The target is a TlpA family protein disulfide reductase from Gammaproteobacteria: MLKRLTSLMIVLTCLSASCFASDDTKPLQEFADFKAQHKGKVIYLDFWASWCTPCRKSFPWMNDMQAKYQQAGLVVVSVNLDSKRDNAIAFLQQTPADFHILYDEKGLLAKQFKLKGMPSSYLFNREGELVSAHTGFNGTKKVLYEQEITQQLAQ

The starting design is a 93-residue minibinder: SIDLAITLALLALHIIAIIALSIKRKKVRKELKRHRKRYRRHKKKYGKEADDNPKTQFYHFLVHMTEAELEETEARIAVHTINLTIGVTLLLQ

Structure prediction before any mutation:
């Protein structure tokens, strides 16, 4: 009886530890790998969440940017900040992305970039250096963002 | 016996975890209250335009992240509490 109780408690404790195990560094490594994979390209990085109303407005524009400038060397990537990935997946079913999505369910990339607003966007040159950072998205800002993209693509 | 010693050690680990997580829960609840107050203040300040304001949406992000942290903390407390209850109940038989 006691031997069976000991075995049960070991199993319950191990299952509990397994249930809450997480790779806290995974999104940081995934972004680093993405940058390495796209060395020599201009990278437009976006942060969004399914509950963020203005974040939706940028998705058609980002699809257009990816399509328009892909051969010139633009890569668009967006970091999802939903804590529950099912919410992000449901959003993407209604609002398809023609660009790469990274999931940052614990907000580690958001913390690394020291986000101050949503949506936020970051532009990296062909050398992988951050050359522009912005908060918000609207009709005026998308003109500016595309100008910055084309300036970096000309480098 | 070795079996009893191992069982008691595992029960103690669950107790220690519950205490540590309860302290964390209190801190997270306090942080959540602060973020919610900041978010509500910004929503009131910007009225109809609040949802389009990047700073308001950032405070909304902080609320969501802190709510998720609280939910995880409460789930961990519940699991440790259930395991502790099972272990103590069966040991006392």
């Amino acid at each position: 009886m006691l031997k069976r109780l000991t075995s049960l408690m070991i199993v319950l404790t191990c299952l509990s530890a397994s249930c809450f195990a997480s790779d806290d560094t995974k999104p940081l490594q995934e972004f680093a790998d993405f940058k390495a994979q796209h060395k020599g390209k201009v990278i437009y990085l976006d942060f969004w969440a399914s509950w963020c109303t203005p974040c939706r407005k940028s998705f058609p524009w980002m699809n257009d940017m990816q399509a328009k400038y892909q051969q010139a060397g633009l890569v668009v990537v967006s970091v999802n900040l939903d804590s529950k990935r099912d919410n992000a997946i449901a959003f993407l079913q209604q609002t398809p992305a023609d660009f790469h999505i990274l999931y940052d369910e614990k907000g580690l990339l958001a913390k690394q970039f020291k986000l101050k607003g949503m949506p936020s966007s970051y532009l990296f040159n062909r050398e992988g250096e951050l050359v522009s950072a912005h908060t918000g998205f609207n009709g005026t800002k998308k003109v500016l963002y595309e100008q910055e993209i084309t300036q970096q693509l000309a480098q | 016996s070795i079996d009893l010693a191992i069982t008691l050690a595992l029960l103690a680990l669950h107790i220690i975890a519950i205490i540590a997580l309860s302290i964390k829960r209190k801190k997270v609840r306090k942080e959540l209250k602060r973020h919610r107050k900041r978010y509500r203040r910004h929503k009131k300040k910007y009225g109809k335009e609040a949802d389009d304001n990047p700073k308001t949406q950032f405070y909304h992000f902080l609320v969501h992240m802190t709510e998720a942290e609280l939910e995880e903390t409460e789930a961990r407390i519940a699991v440790h509490t259930i395991n502790l209850t099972i272990g103590v109940t069966l040991l006392l038989q």

The site has two parts. The target's greasy N-terminal stretch, from Leu2 to Phe20, meets both the binder's first helix and the far end of its second. The near end of that second helix covers a patch formed by the target's Trp51, Leu81, Lys106, Ala110 and the loop from Leu115 to Met118. Every structure and every verdict on binding here comes from computation, not measurement. Mutations always refer to the binder.

His14Arg + Phe58Glu leaves the binder's predicted hold on the target far looser than the starting design's. His14 had hydrogen-bonded to the target's Thr13, and Phe58 had rested on its Leu115, Lys116 and Gly117. The variant yields no reliable pose, so we can only suspect that a charge is a poor substitute for that ring.

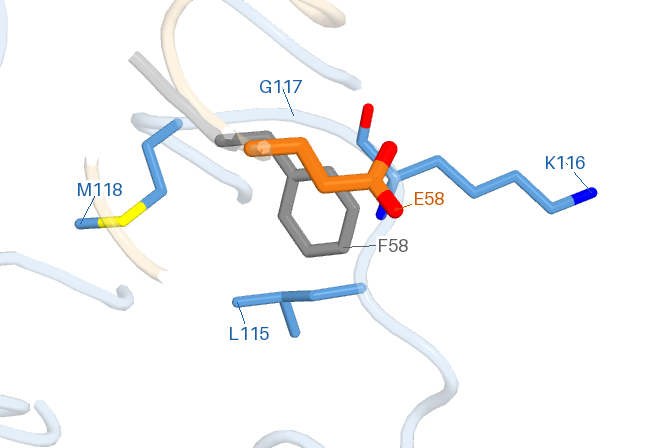
Phe58Glu overlaid on the earlier pose near target Leu115 to Met118, with the old side chain gray, the new one orange and target residues blue. Each close-up shows one of several predicted models, with close polar atoms joined by dashes; the text follows the consensus of the predictions, so the two can differ.

With Asp3Tyr + His64Trp, the modelled binder holds the target far less firmly. Asp3 had touched the target's Leu2, Lys3 and Thr6, while His64 lay against its Trp51. Either larger ring might crowd its site, but again there is no trustworthy pose to inspect.

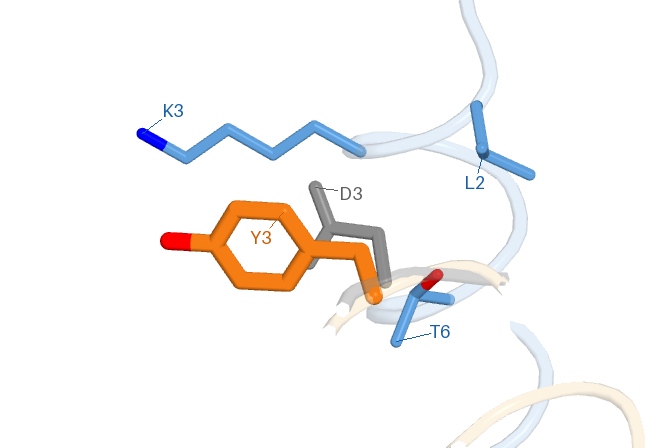
Asp3Tyr overlaid on the earlier pose, beside target Leu2, Lys3 and Thr6.

His60Arg + Phe61Leu is a predicted gain for binding. Arg60 keeps histidine's contact with the target's Trp51 and adds a hydrogen bond to its backbone. Leu61 gives up the target's Ala110 but still fits against Trp51, Leu81 and Met118. Either change could be responsible, and both carry forward.

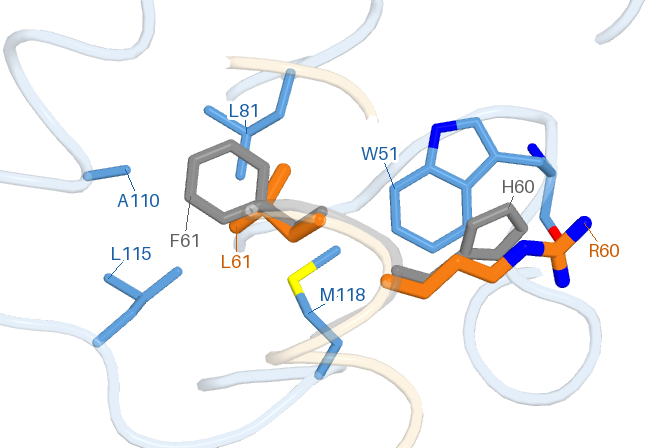
His60Arg + Phe61Leu with target Trp51, Leu81 and Met118.

Let's talk about Pro54Val + Leu61Phe. It barely changes predicted binding. The binder's Pro54 had nestled against the target's Gly117, Thr135 and Gly136, making a backbone hydrogen bond with Met118; valine instead touches the target's Cys52 and Pro54. Phe61 trades Met118 for Ala110. New contacts elsewhere, including binder Phe58 on target Trp51, may offset the losses. Neither mutation is kept.

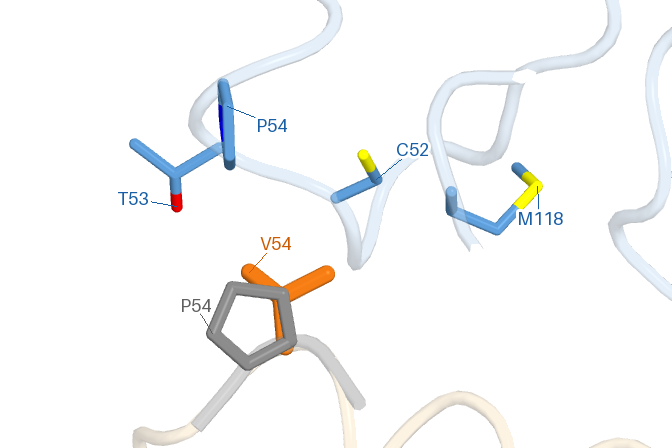
Pro54Val near target Cys52, Pro54 and Met118, with the old binder overlaid on the new pose.

Swapping in Gln57Asn + Met65Leu is expected to make a stronger binder. The shorter Asn57 moves from the target's Pro54 to its Trp51 while staying on Met118. Leu65 settles against the target's Lys106 and Gly107, which methionine only grazed. Closer packing plausibly outweighs a lost salt bridge from binder Asp52 to target Lys57, and this becomes the best design so far.

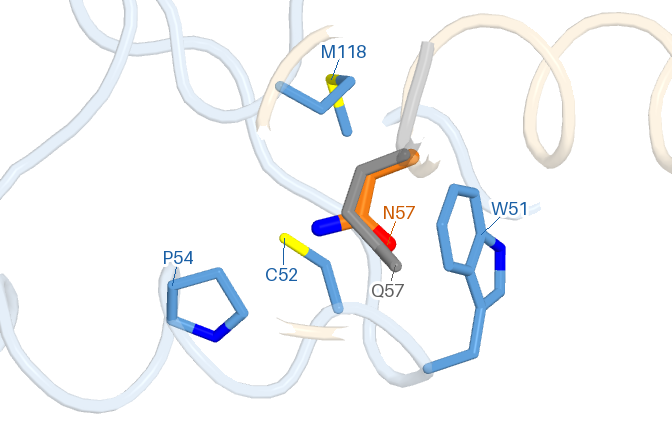
Gln57Asn among target Trp51, Pro54 and Met118.

The binder with Leu13Ile + Asn57Gln should bind less avidly than the best design so far. Position 13 loses only a faint touch on the target's Thr13, whereas glutamine leaves the target's Trp51 and Met118 for its Cys52 and Pro54. That points to asparagine as the better fit, though the two mutations are not separated.

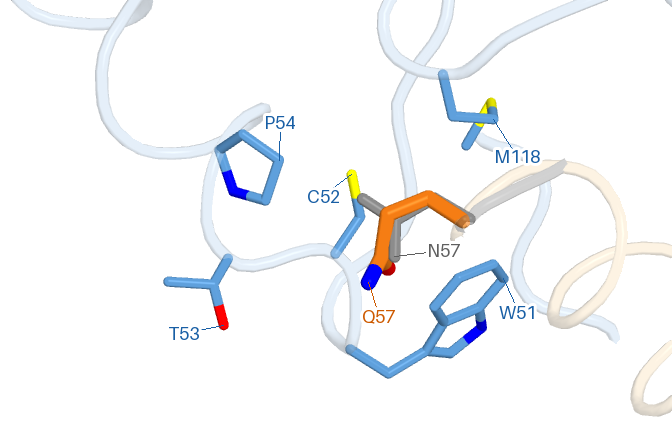
Asn57Gln with target Trp51, Cys52, Pro54 and Met118.

Ala75Leu + Leu90Val leaves the computed hold about as it was. Position 75 still meets the target's Phe20, and position 90 its Leu5. These greasy contacts seem relaxed about side-chain size.

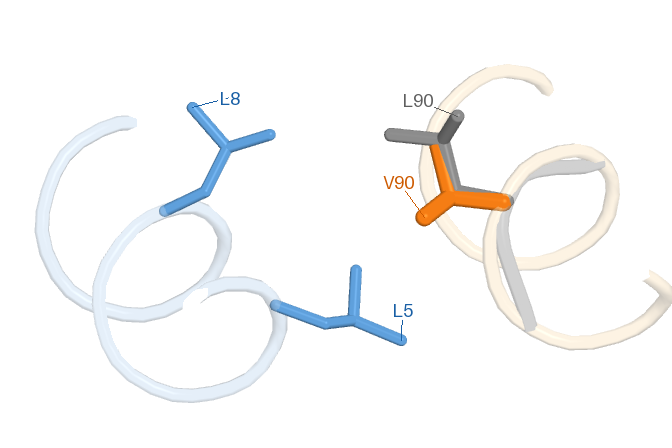
Leu90Val beside target Leu5 and Leu8.

With Asp52Asn + Asn57Thr, the binder is predicted to hold on much less firmly. Position 52 loses what little contact it had. Thr57 hydrogen-bonds to the backbone of the target's Met118 but no longer packs against Trp51, and the binder's Pro54 loses its own bond to Met118. Threonine's branch close to the backbone may suit this spot poorly.

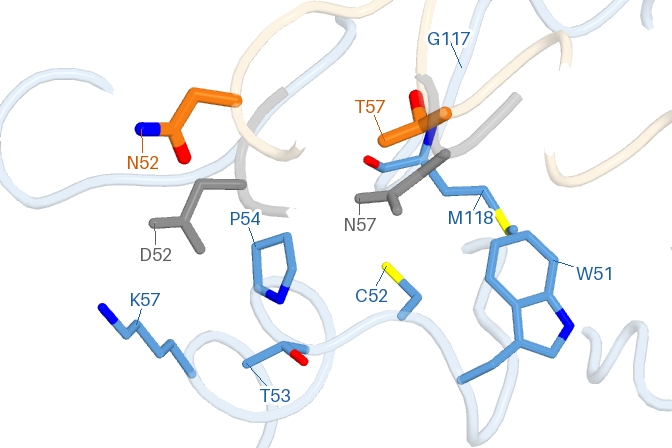
Asp52Asn + Asn57Thr near target Trp51, Lys57 and Met118.

Leu90Phe + Leu91Met is roughly binding-neutral in the model. Both positions stay on the target's Leu5, and the new ring also reaches its Leu8. The extra greasy contact brings no evident benefit, so the leucines stay.

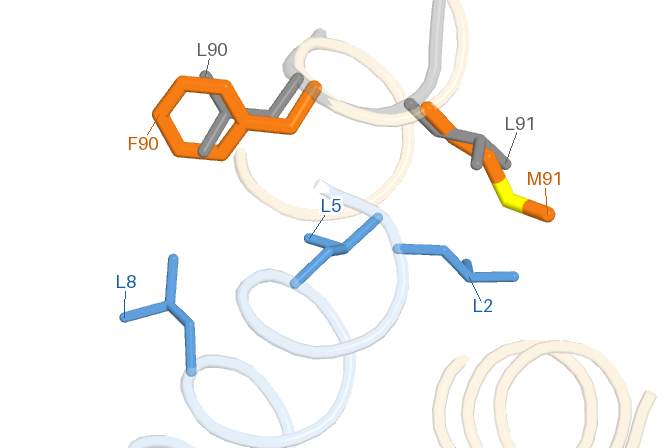
Leu90Phe + Leu91Met with target Leu5 and Leu8.

Now consider Ser1Glu + Glu71Asn. It makes little difference to predicted binding. Ser1 had only brushed the target's Leu2, and Glu71 had formed a salt bridge with its Lys84; neither replacement makes a lasting contact. That bridge is probably worth little, as is common when water competes for the charges.

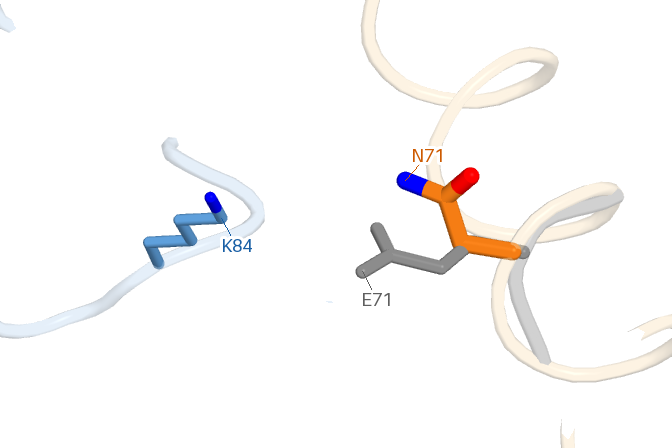
Glu71Asn and target Lys84.

Swapping in Asp3Pro + Asn57Ser + Leu65Lys + Ala68Val gives a much weaker predicted binder. Pro3 keeps most of aspartate's contacts, and Val68, like alanine, hardly reaches the target's Ser83. Lys65 gains hydrogen bonds to that serine and to the backbone of the target's Leu81 and Glu105. Ser57, however, trades the target's Trp51 for Cys52. It is a natural suspect, but four changes share the blame.

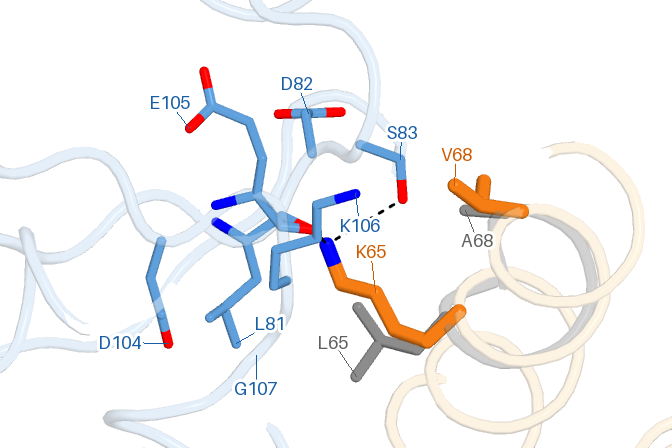
Leu65Lys + Ala68Val near target Leu81, Ser83, Glu105 and Lys106.

The binder with Phe58Asn + Arg60Gln + Glu71Lys + Glu72Arg is expected to bind less avidly. Asn58 bonds to the backbone of the target's Met118 but abandons Leu115 and Lys116, and Gln60 loses the hydrogen bond to Trp51. The charge reversals remove salt bridges to the target's Lys84 and Lys106. Arg72 finds the Lys106 backbone instead, but sits near the like-charged Lys111. Lost packing and repulsion could both contribute.

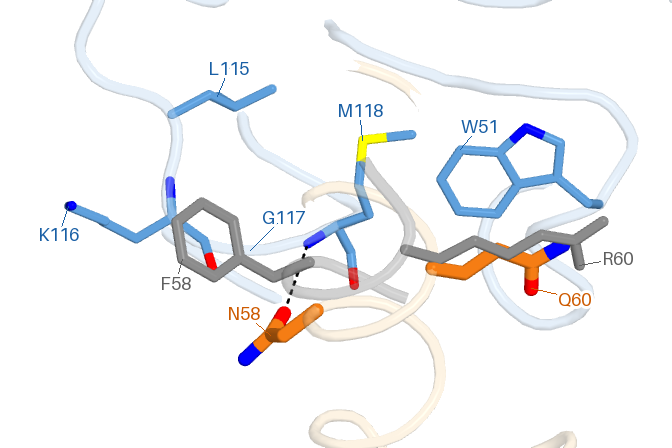
Phe58Asn + Arg60Gln with target Trp51 and Leu115 to Met118.

Arg60Phe + Val79Ile leaves the modelled grip essentially unchanged. Ile79 meets the target's Phe20 just as valine did. Phe60 packs on the target's Trp51 without arginine's hydrogen bond, while binder His64 shifts from Trp51 to bond with target Ser83. Arginine's bond therefore looks replaceable.

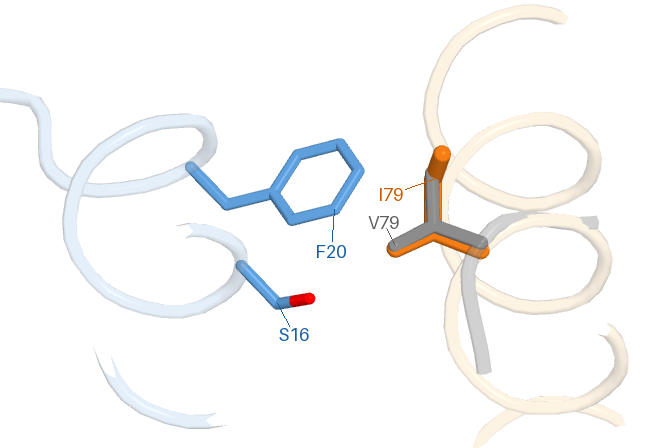
Val79Ile beside target Ser16 and Phe20.

With Leu61Phe + His64Asp, the predicted hold is far less firm. Phe61 again swaps the target's Met118 for Ala110, and Asp64 loses Trp51 without finding another partner. The backbone bond from binder Pro54 to Met118 also goes. Phenylalanine was tolerated at 61 earlier, so the likelier cause is a small, charged side chain beside the tryptophan ring.

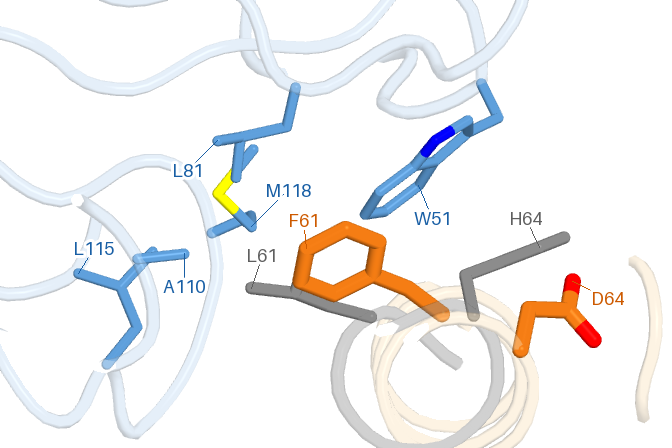
Leu61Phe + His64Asp with target Trp51, Leu81, Ala110 and Met118.

His14Asn + Arg60Tyr is computed to be about neutral for binding. Asn14 drops the hydrogen bond to the target's Thr13 and barely reaches it, while Tyr60 stays against Trp51. Histidine thus seems dispensable at 14, and position 60 again accepts a ring.

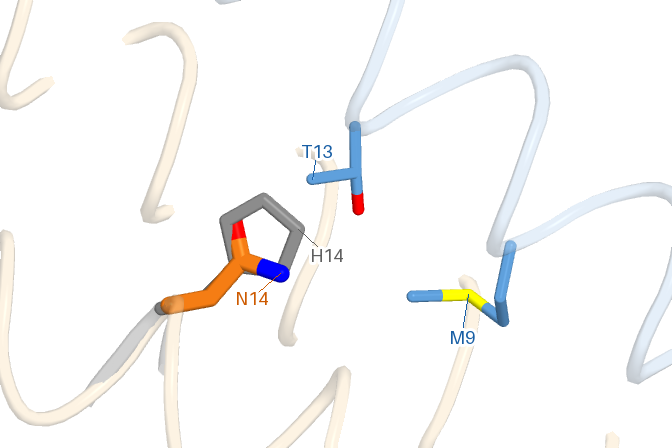
His14Asn near target Met9 and Thr13.

Take Leu4Phe + Leu65Trp. It hardly moves predicted binding. Phe4 firms up a slight contact with the target's Leu2. Trp65 leaves the target's Lys106, spreads over Leu81, Gly107 and Ala110, and bonds to the Leu81 backbone. Binder Arg60 loses its hydrogen bond, but the contacts don't clearly explain why so much added packing gains nothing.

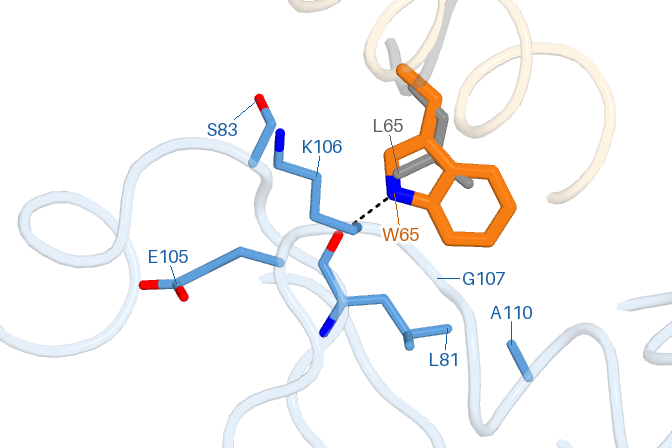
Leu65Trp among target Leu81, Lys106, Gly107 and Ala110.

Swapping in Ile6Leu + Asp51Ser + Leu61Tyr + Leu65Lys should leave a stronger binder. Tyr61 reaches the target's Ala110 while keeping Trp51, Leu81 and Met118, and binder Asn57 gains a hydrogen bond to the Met118 backbone. The other mutations add no contacts: Leu6 keeps the target's Thr6 but loses Ile10, Ser51 stays peripheral, and Lys65 only skims the surface leucine had packed against. Tyrosine is a tempting explanation, though the starting phenylalanine touched the same residues and nothing isolates it. All four are kept.

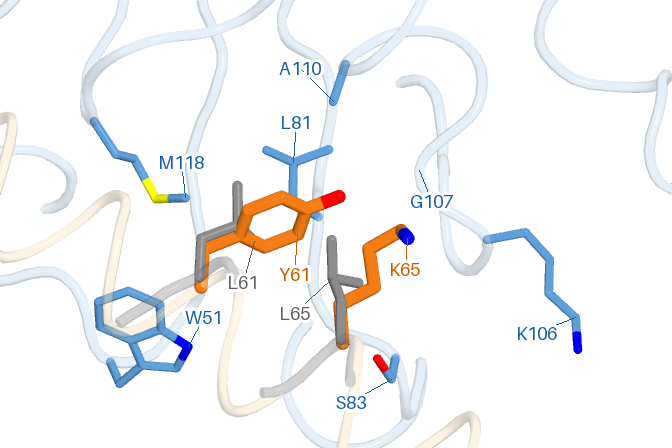
Leu61Tyr + Leu65Lys with target Trp51, Leu81, Lys106, Ala110 and Met118.

That design is the overall best, with a confidently modelled interface and far better predicted binding than the start. It carries Ile6Leu + Asp51Ser + Gln57Asn + His60Arg + Phe61Tyr + Met65Lys: SIDLALTLALLALHIIAIIALSIKRKKVRKELKRHRKRYRRHKKKYGKEASDNPKTNFYRYLVHKTEAELEETEARIAVHTINLTIGVTLLLQ

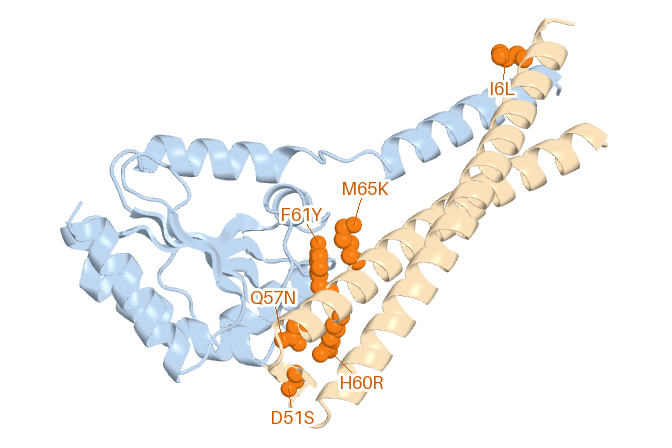
The final complex, with the target pale blue, the binder pale orange and side chains that differ from the start as orange spheres.

So what does this target want? The predictions favor close packing around its Trp51 and Met118. On the binder, that means asparagine at 57, a ring at 58 for the target's Leu115 to Gly117, tyrosine or another large hydrophobic residue at 61, and histidine at 64. Position 60 takes arginine or an aromatic ring. Proline at 54 supports a backbone bond to Met118, although one variant managed without it, and glutamate at 72 complements the target's Lys106.

Along the target's N-terminal stretch, the predictions accept varied hydrophobic residues at binder positions 75, 79, 90 and 91, with no evident reward for extra bulk. They disfavor designs with glutamine, threonine or serine at 57, glutamate or asparagine at 58, tryptophan or aspartate at 64, or arginine at 72. Each of those arrived alongside other mutations, so treat them as warnings rather than proven causes.